Target, a nucleotidyltransferase substrate binding protein of the HI0074 family: MDYERLQQRIADYLKVLHQLERAARQSEDEFIRDSVIQRFKFSYELAWRMLKLRLEAEAIIATTPRQVLQEALQAGFIKDGNAWSQLQSHRNLTSHTYDQTLAQRVYHYIINQGLALFQQLAEAAKTWQTNIQ

Starting minibinder, our first reference: SDEELAALEAEHDRLMAEARELKPKLKTLEDKKALGKVVRRIKNVWLQINFIKFFEARDAGLPGSPPTEEDFDAHMKAEIPDVDVDEAFAALRQ

Predicted starting complex, target first:
């Protein structure tokens, strides 16, 4: 049961990350920024919820995004706690990206730094798909 | 939360009503830009709503997929078929 839920969450994460990557390859304009920021928010939500299920497979219970990221770092499922803390901070800023200056700042953070963190997590998650049982 | 989802759905409904009011009154480029801004906001809100619903469906073990921009285009075509999303956004670029 829990293994099947983890596999579905990995598949959902990879789908949303692919959509983010598609948007990120487009030339920047205000609509592409909106799309990239929206896909960033979706990727973050699926990332920490996927990590939550991965931790549960190790009998580690975490319930908030911050707690999940802390436990995932301790478990070695993610690396670079400062980078993930910065990603979480930019996720929180997305509630205010009606401000054009803030939207541009968040967009450039995603392109230059945040996307790579999600891609690194995706590579780890693919190894969890191949580790049956 | 249920309260967050309800607020987003209310905002979506308000914006849809606004788009319906603006569509028959399009005469100038500025009118078309005003519709474009509303459609852009509808897209952002609709995608948030449907991501929440997708995740809730997944937590309940139900089928679903993350929402796409193509899903939004289909939504607008179903609800306000005379509004072309690409035309609305093209007006904003002018």
């Amino acid at each position: 049961m829990d293994y099947e839920r983890l596999q579905q969450r990995i598949a959902d994460y990879l789908k949303v990350l692919h959509q983010l990557e598609r948007a990120a390859r487009q030339s920047e304009d205000e609509f592409i920024r909106d799309s990239v920021i929206q896909r960033f928010k979706f990727s973050y939500e699926l990332a920490w919820r996927m990590l939550k299920l991965r931790l549960e497979a190790e009998a580690i219970i975490a319930t908030t995004p911050r707690q999940v990221l802390q436990e995932a770092l301790q478990a070695g499922f993610i690396k670079d706690g400062n980078a993930w803390s910065q990603l979480q901070s930019h996720r929180n800023l997305t509630s205010h990206t009606y401000d054009q200056t803030l939207a541009q700042r968040v967009y450039h953070y995603i392109i230059n730094q945040g996307l790579a963190l999600f891609q690194q997590l995706a590579e780890a998650a693919k190894t969890w798909q191949t580790n049956i049982q | 939360s249920d309260e967050e989802l309800a607020a987003l759905e209310a905002e979506h409904d308000r914006l849809m009503a606004e788009a319906r009011e603006l569509k028959p009154k399009l005469k100038t480029l500025e009118d078309k830009k005003a519709l474009g801004k509303v459609v852009r906001r509808i897209k952002n809100v609709w995608l948030q709503i449907n991501f929440i619903k997708f995740f809730e469906a997944r937590d309940a073990g139900l089928p679903g997929s993350p929402p796409t921009e193509e899903d939004f285009d289909a939504h607008m075509k179903a609800e306000i078929p005379d509004v072309d999303v690409d035309e609305a956004f093209a007006a904003l670029r002018q």

Nothing here is measured in a lab; every structure and every effect on binding is a computed prediction.

Problem: Does Q to M at position 48, in the binder's second helix, make binding stronger, weaker or no different?

Solution: Weaker, by prediction. The glutamine only grazes the target's Q38 and F42, while methionine rests against F42. That closer hydrophobic contact does not explain the loss.

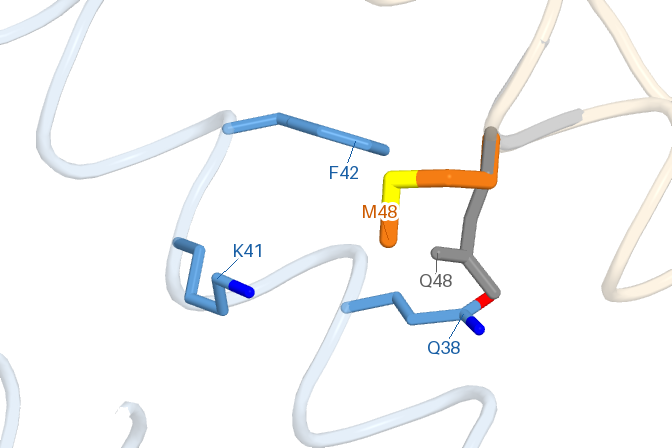
Q to M at position 48 near target Q38, K41 and F42, with the old binder overlaid on the new pose (old side chain gray, new orange, target residues blue). The close-ups each come from a single predicted structure, whose polar contacts are dashed; the description keeps to bonds found in a majority of the models.

Problem: Would a variant with E to Y at position 70 and R to H at position 93, in the third and fourth helices, outcompete the reference?

Solution: No, it is predicted to lose badly. In the reference, E70 forms a salt bridge with target R22, while R93 pairs with target D29 and leans on F31. The variant has no reliable bound pose. Losing the charges may be why, though neither mutation is tested alone.

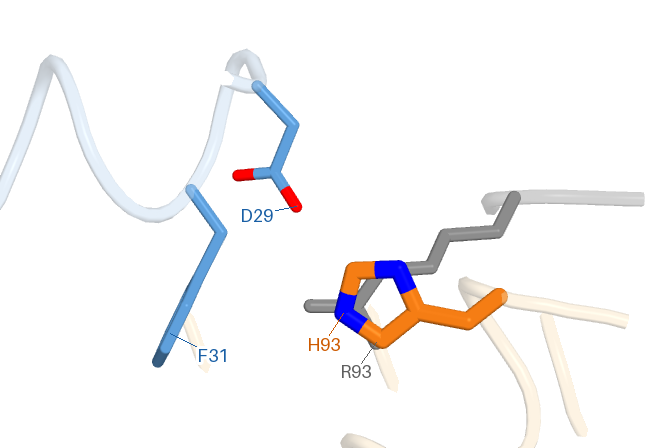
R to H at position 93, with target D29 and F31.

Problem: Consider F to H at position 51 with F to I at position 54, both in the second helix. Do they raise, lower or preserve binding?

Solution: They lower predicted binding sharply. F51 sits against target F42, and F54 against target D12 and L46. With both replaced, the binder cannot be placed with confidence, suggesting that at least one ring matters.

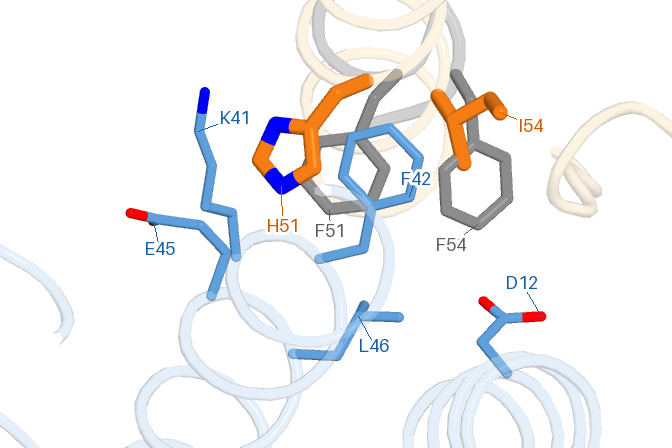
F to H at position 51 and F to I at position 54, overlaid on the earlier pose near target D12, F42 and L46.

Problem: Where does F to I at position 51 belong: stronger binder, weaker binder or no change?

Solution: Essentially no predicted change, so the reference stays. Isoleucine still meets target F42, and the binder's F54, F55 and P66 now reach that ring too, perhaps compensating for the smaller side chain.

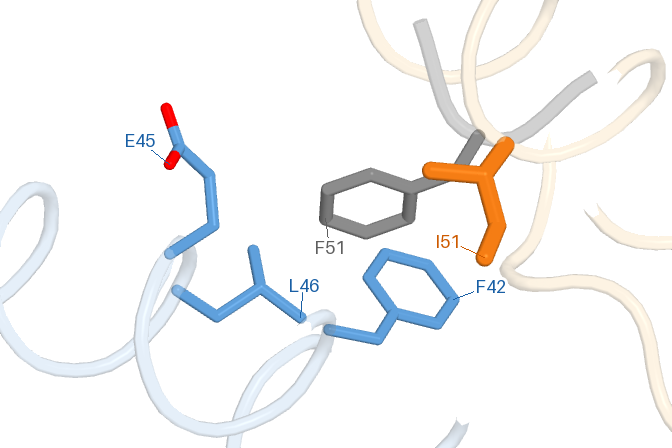
F to I at position 51, with target F42, E45 and L46.

Problem: Would F to W at position 55 in the second helix, plus E to D at position 69 in the third, beat the reference?

Solution: Plausibly yes, the prediction says, and this variant becomes the reference. F55 lies against target L46 and R49, and tryptophan keeps the R49 contact. Position 69 trades a hydrogen bond to target S35 for a salt bridge with R39. The new charge pair could explain the gain, but the two effects cannot be separated.

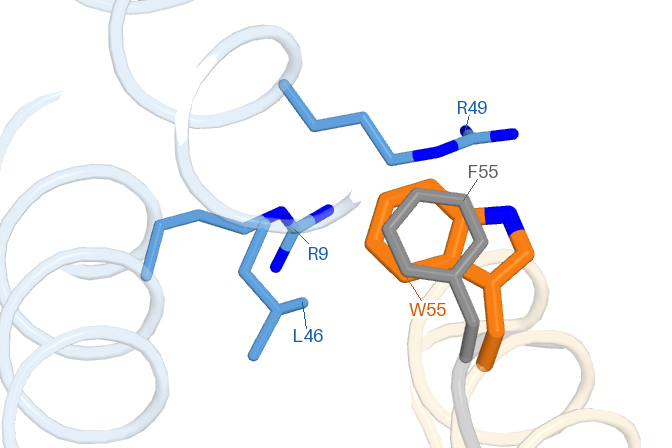
F to W at position 55, with target R9, L46 and R49.

Problem: Take Q to F at position 48. Does binding rise, fall or hold?

Solution: Predicted binding falls steeply. Glutamine skims target Q38, K41 and F42, whereas phenylalanine presses against F42. Since methionine also loses, this spot seems to suit a polar residue in light contact better than a large hydrophobic one.

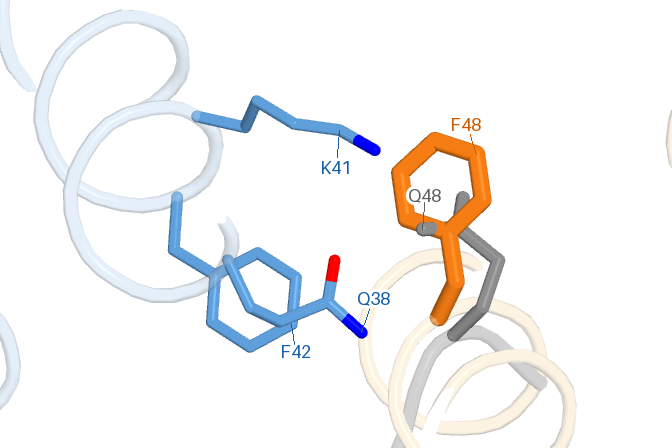
Q to F at position 48, with target Q38, K41 and F42.

Problem: Sort F to K at position 51: stronger, weaker or unchanged?

Solution: Weaker, as modelled. In the current reference, F51 spans target F42, E45 and L46. Lysine keeps F42 and hydrogen-bonds to target Q38, while binder F54, W55 and P66 also meet F42. However, binder R40 loses its salt bridge to D34, N44 its backbone hydrogen bond to Q38, and R93 its contact with F31. Those losses apparently outweigh the gains.

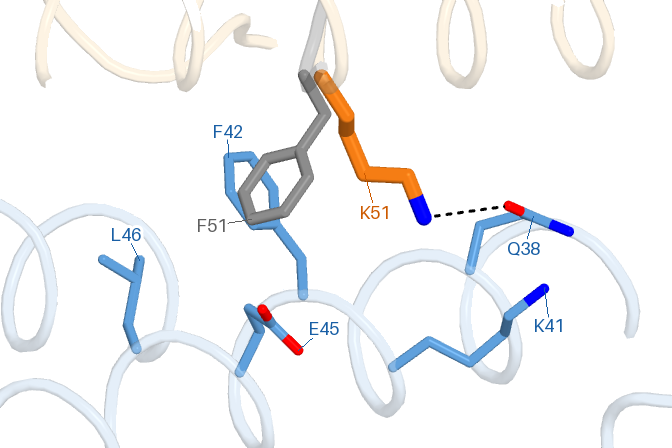
F to K at position 51, with target Q38, F42, E45 and L46.

Problem: Would R to V at position 40, in the second helix, outcompete the reference?

Solution: Probably not; they look evenly matched in the prediction, and R40 stays. Valine gives up salt bridges to target E30 and D34 but still touches F31. Elsewhere, binder D69 gains a backbone hydrogen bond to target Q19, and binder R93 leaves F31. The salt bridges at position 40 appear dispensable.

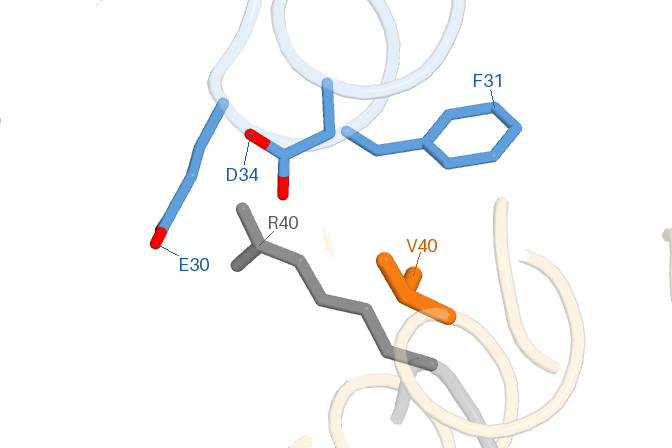
R to V at position 40, with target E30, F31 and D34.

Problem: Consider P to Y at position 66, in the loop after the second helix. Does it raise, lower or preserve binding?

Solution: It greatly lowers computed binding. Proline nestles against target D12, K15 and V16. Tyrosine drops D12, adds target Q19 and F42, and hydrogen-bonds to R39, while binder L92 and R93 lose target F31. The bulky ring may shift the binder, or the loop may need proline's rigidity.

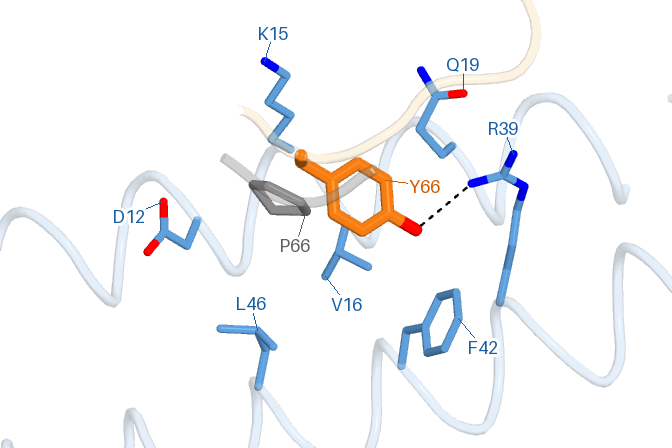
P to Y at position 66, with target D12, K15, V16, Q19, R39 and F42.

Problem: Is a variant with L to K at position 47 and F to Y at position 51, a helical turn apart, stronger, weaker or the same?

Solution: Far weaker in the prediction, with no convincing pose. In the reference, L47 contacts target Q38 and F42, and F51 covers target F42, E45 and L46. Burying a charge and a hydroxyl there could be costly, though either mutation might be responsible.

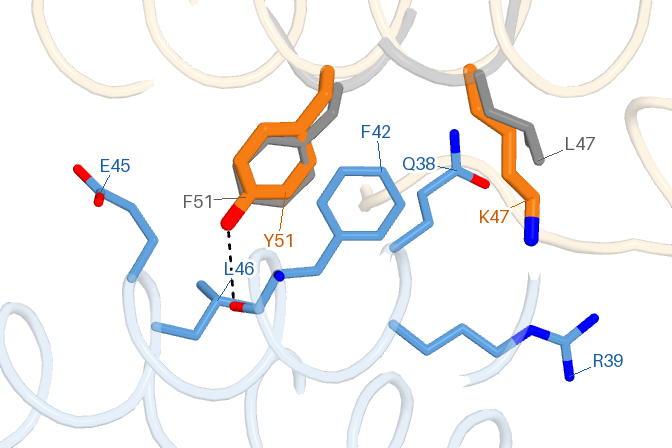
L to K at position 47 and F to Y at position 51, with target Q38, F42, E45 and L46.

Problem: Would L to Q at position 47, with L to Y at position 92 in the fourth helix, win against the reference?

Solution: No, it is expected to lose. Glutamine keeps target F42 but not Q38. Tyrosine retains leucine's contact with target F31 and adds packing and a hydrogen bond with E30, while binder R93 slips off F31. A more polar position 47 may be the cost, but the pairing leaves that open.

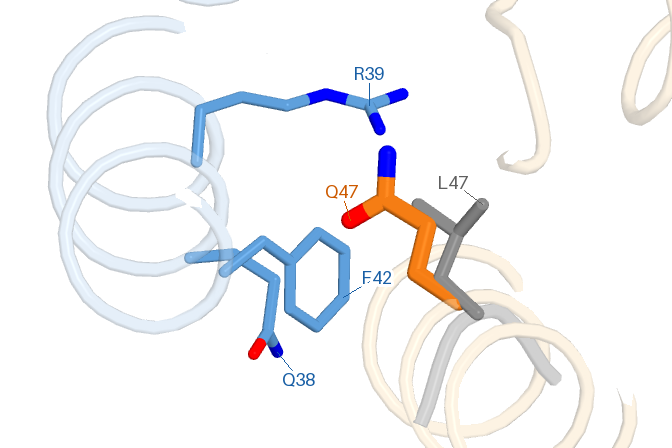
L to Q at position 47, with target Q38, R39 and F42.

Problem: Take F to L at position 51. Does binding go up, go down or stay level?

Solution: Modelled binding goes far down. The ring that meets target F42, E45 and L46 is gone, and no dependable pose emerges. Isoleucine is tolerated in an earlier reference, so hydrophobicity and size alone cannot explain this; side-chain shape or the changed background may matter.

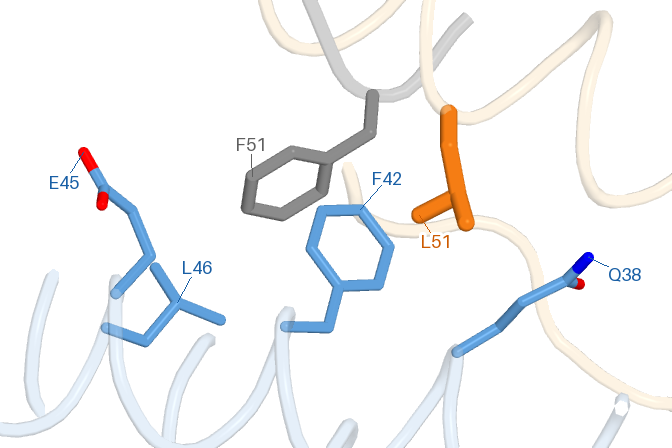
F to L at position 51, with target Q38, F42, E45 and L46.

Problem: Which bin fits N to M at position 44, in the second helix: stronger, weaker or no change?

Solution: Stronger, by prediction, and the mutation is carried forward. Methionine keeps the backbone hydrogen bond to target Q38 and also lies along D34, S35 and Q38. Binder D69 gains a backbone hydrogen bond to target Q19, although binder R93 lets go of D29 and F31. The long, flexible side chain probably fills space that asparagine leaves open.

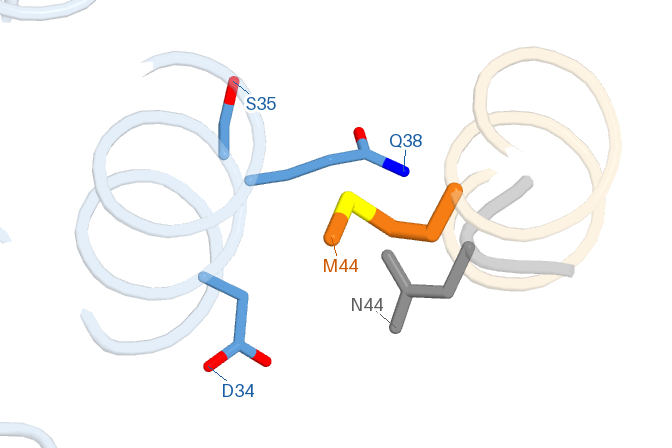
N to M at position 44, with target D34, S35 and Q38.

Problem: Would L to V at position 26, in a binder loop, outcompete the reference?

Solution: Yes, it is predicted to, and it becomes the new reference. Neither side chain makes lasting contact with the target, so the contacts offer no explanation. An indirect effect on the binder's shape is possible.

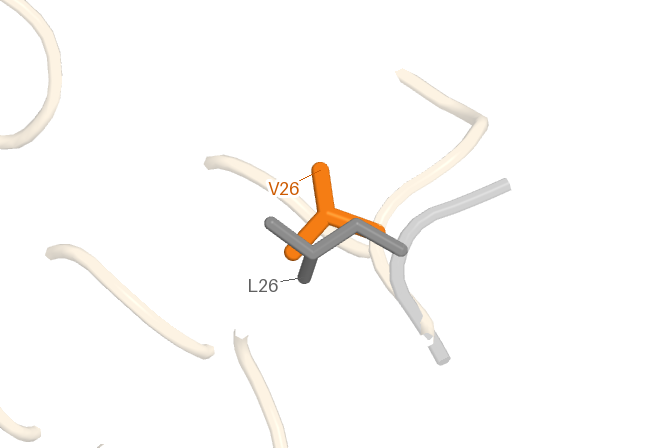
L to V at position 26, with no target residue near enough to draw.

Problem: Consider W to L at position 55. Does it raise, lower or preserve binding?

Solution: It roughly preserves predicted binding, and W55 stays. Tryptophan now touches target R9, L46 and R49. Leucine touches target E45 and R49, and binder D59 gains a salt bridge with R49. A large aromatic ring seems optional here.

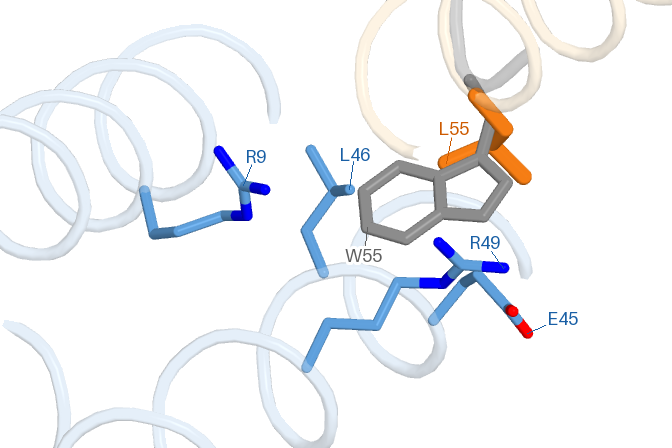
W to L at position 55, with target R9, E45, L46 and R49.

Problem: Sort R to H at position 40: stronger binder, weaker binder or no change?

Solution: Stronger, as computed, and the mutation is kept. In this reference, arginine contacts only target F31, without its earlier salt bridges. Histidine holds F31, fits against target D34 and hydrogen-bonds to it, while binder R93 gains a hydrogen bond to the backbone of target S27. A compact polar ring may suit this mixed aromatic and acidic patch better than arginine or valine.

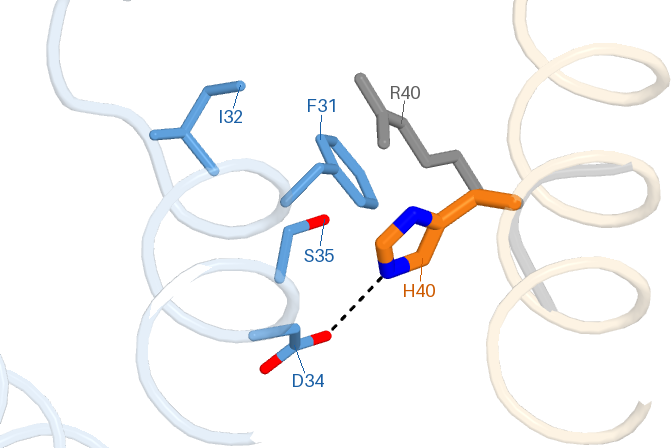
R to H at position 40, with target F31, I32, D34 and S35.

The best design overall carries V26, H40, M44, W55 and D69, and is predicted to bind far better than the start: SDEELAALEAEHDRLMAEARELKPKVKTLEDKKALGKVVHRIKMVWLQINFIKFWEARDAGLPGSPPTDEDFDAHMKAEIPDVDVDEAFAALRQ

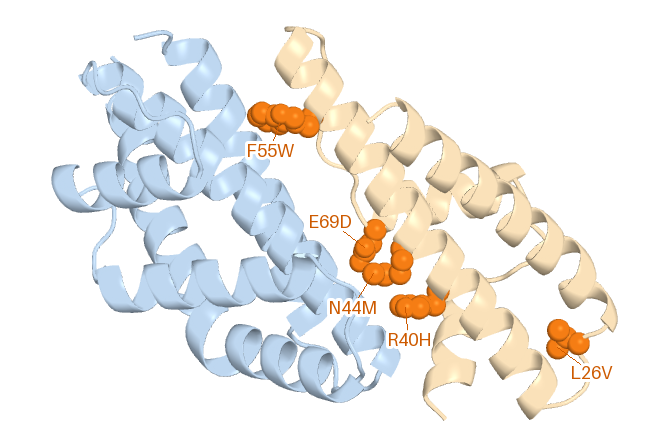
The final complex, with the target pale blue, the binder pale orange and side chains that differ from the start as orange spheres.

The predictions favor a binder whose second helix lays a hydrophobic face over the target's F42 and L46, using L47, F51, F54 and W55. Position 51 is particular: phenylalanine is the safest choice, and only isoleucine matches it among the replacements tried. Position 55 accepts leucine as well as tryptophan. Along the same helix, methionine is favored at 44, against target D34, S35 and Q38, and histidine at 40, beside target F31 and D34.

Around that core, the favored design keeps proline at 66 and leucine at 92, and pairs binder R58, D69, E70 and R93 with target D12, R39, R22 and D29, respectively. Valine at 26 helps for reasons the interface does not reveal. The predictions argue against large hydrophobic residues at 48, tyrosine at 66, and lysine or leucine at 51. On the weaker evidence of paired mutations, they also discourage polar or charged residues at 47 and giving up the charges at 70 and 93 together.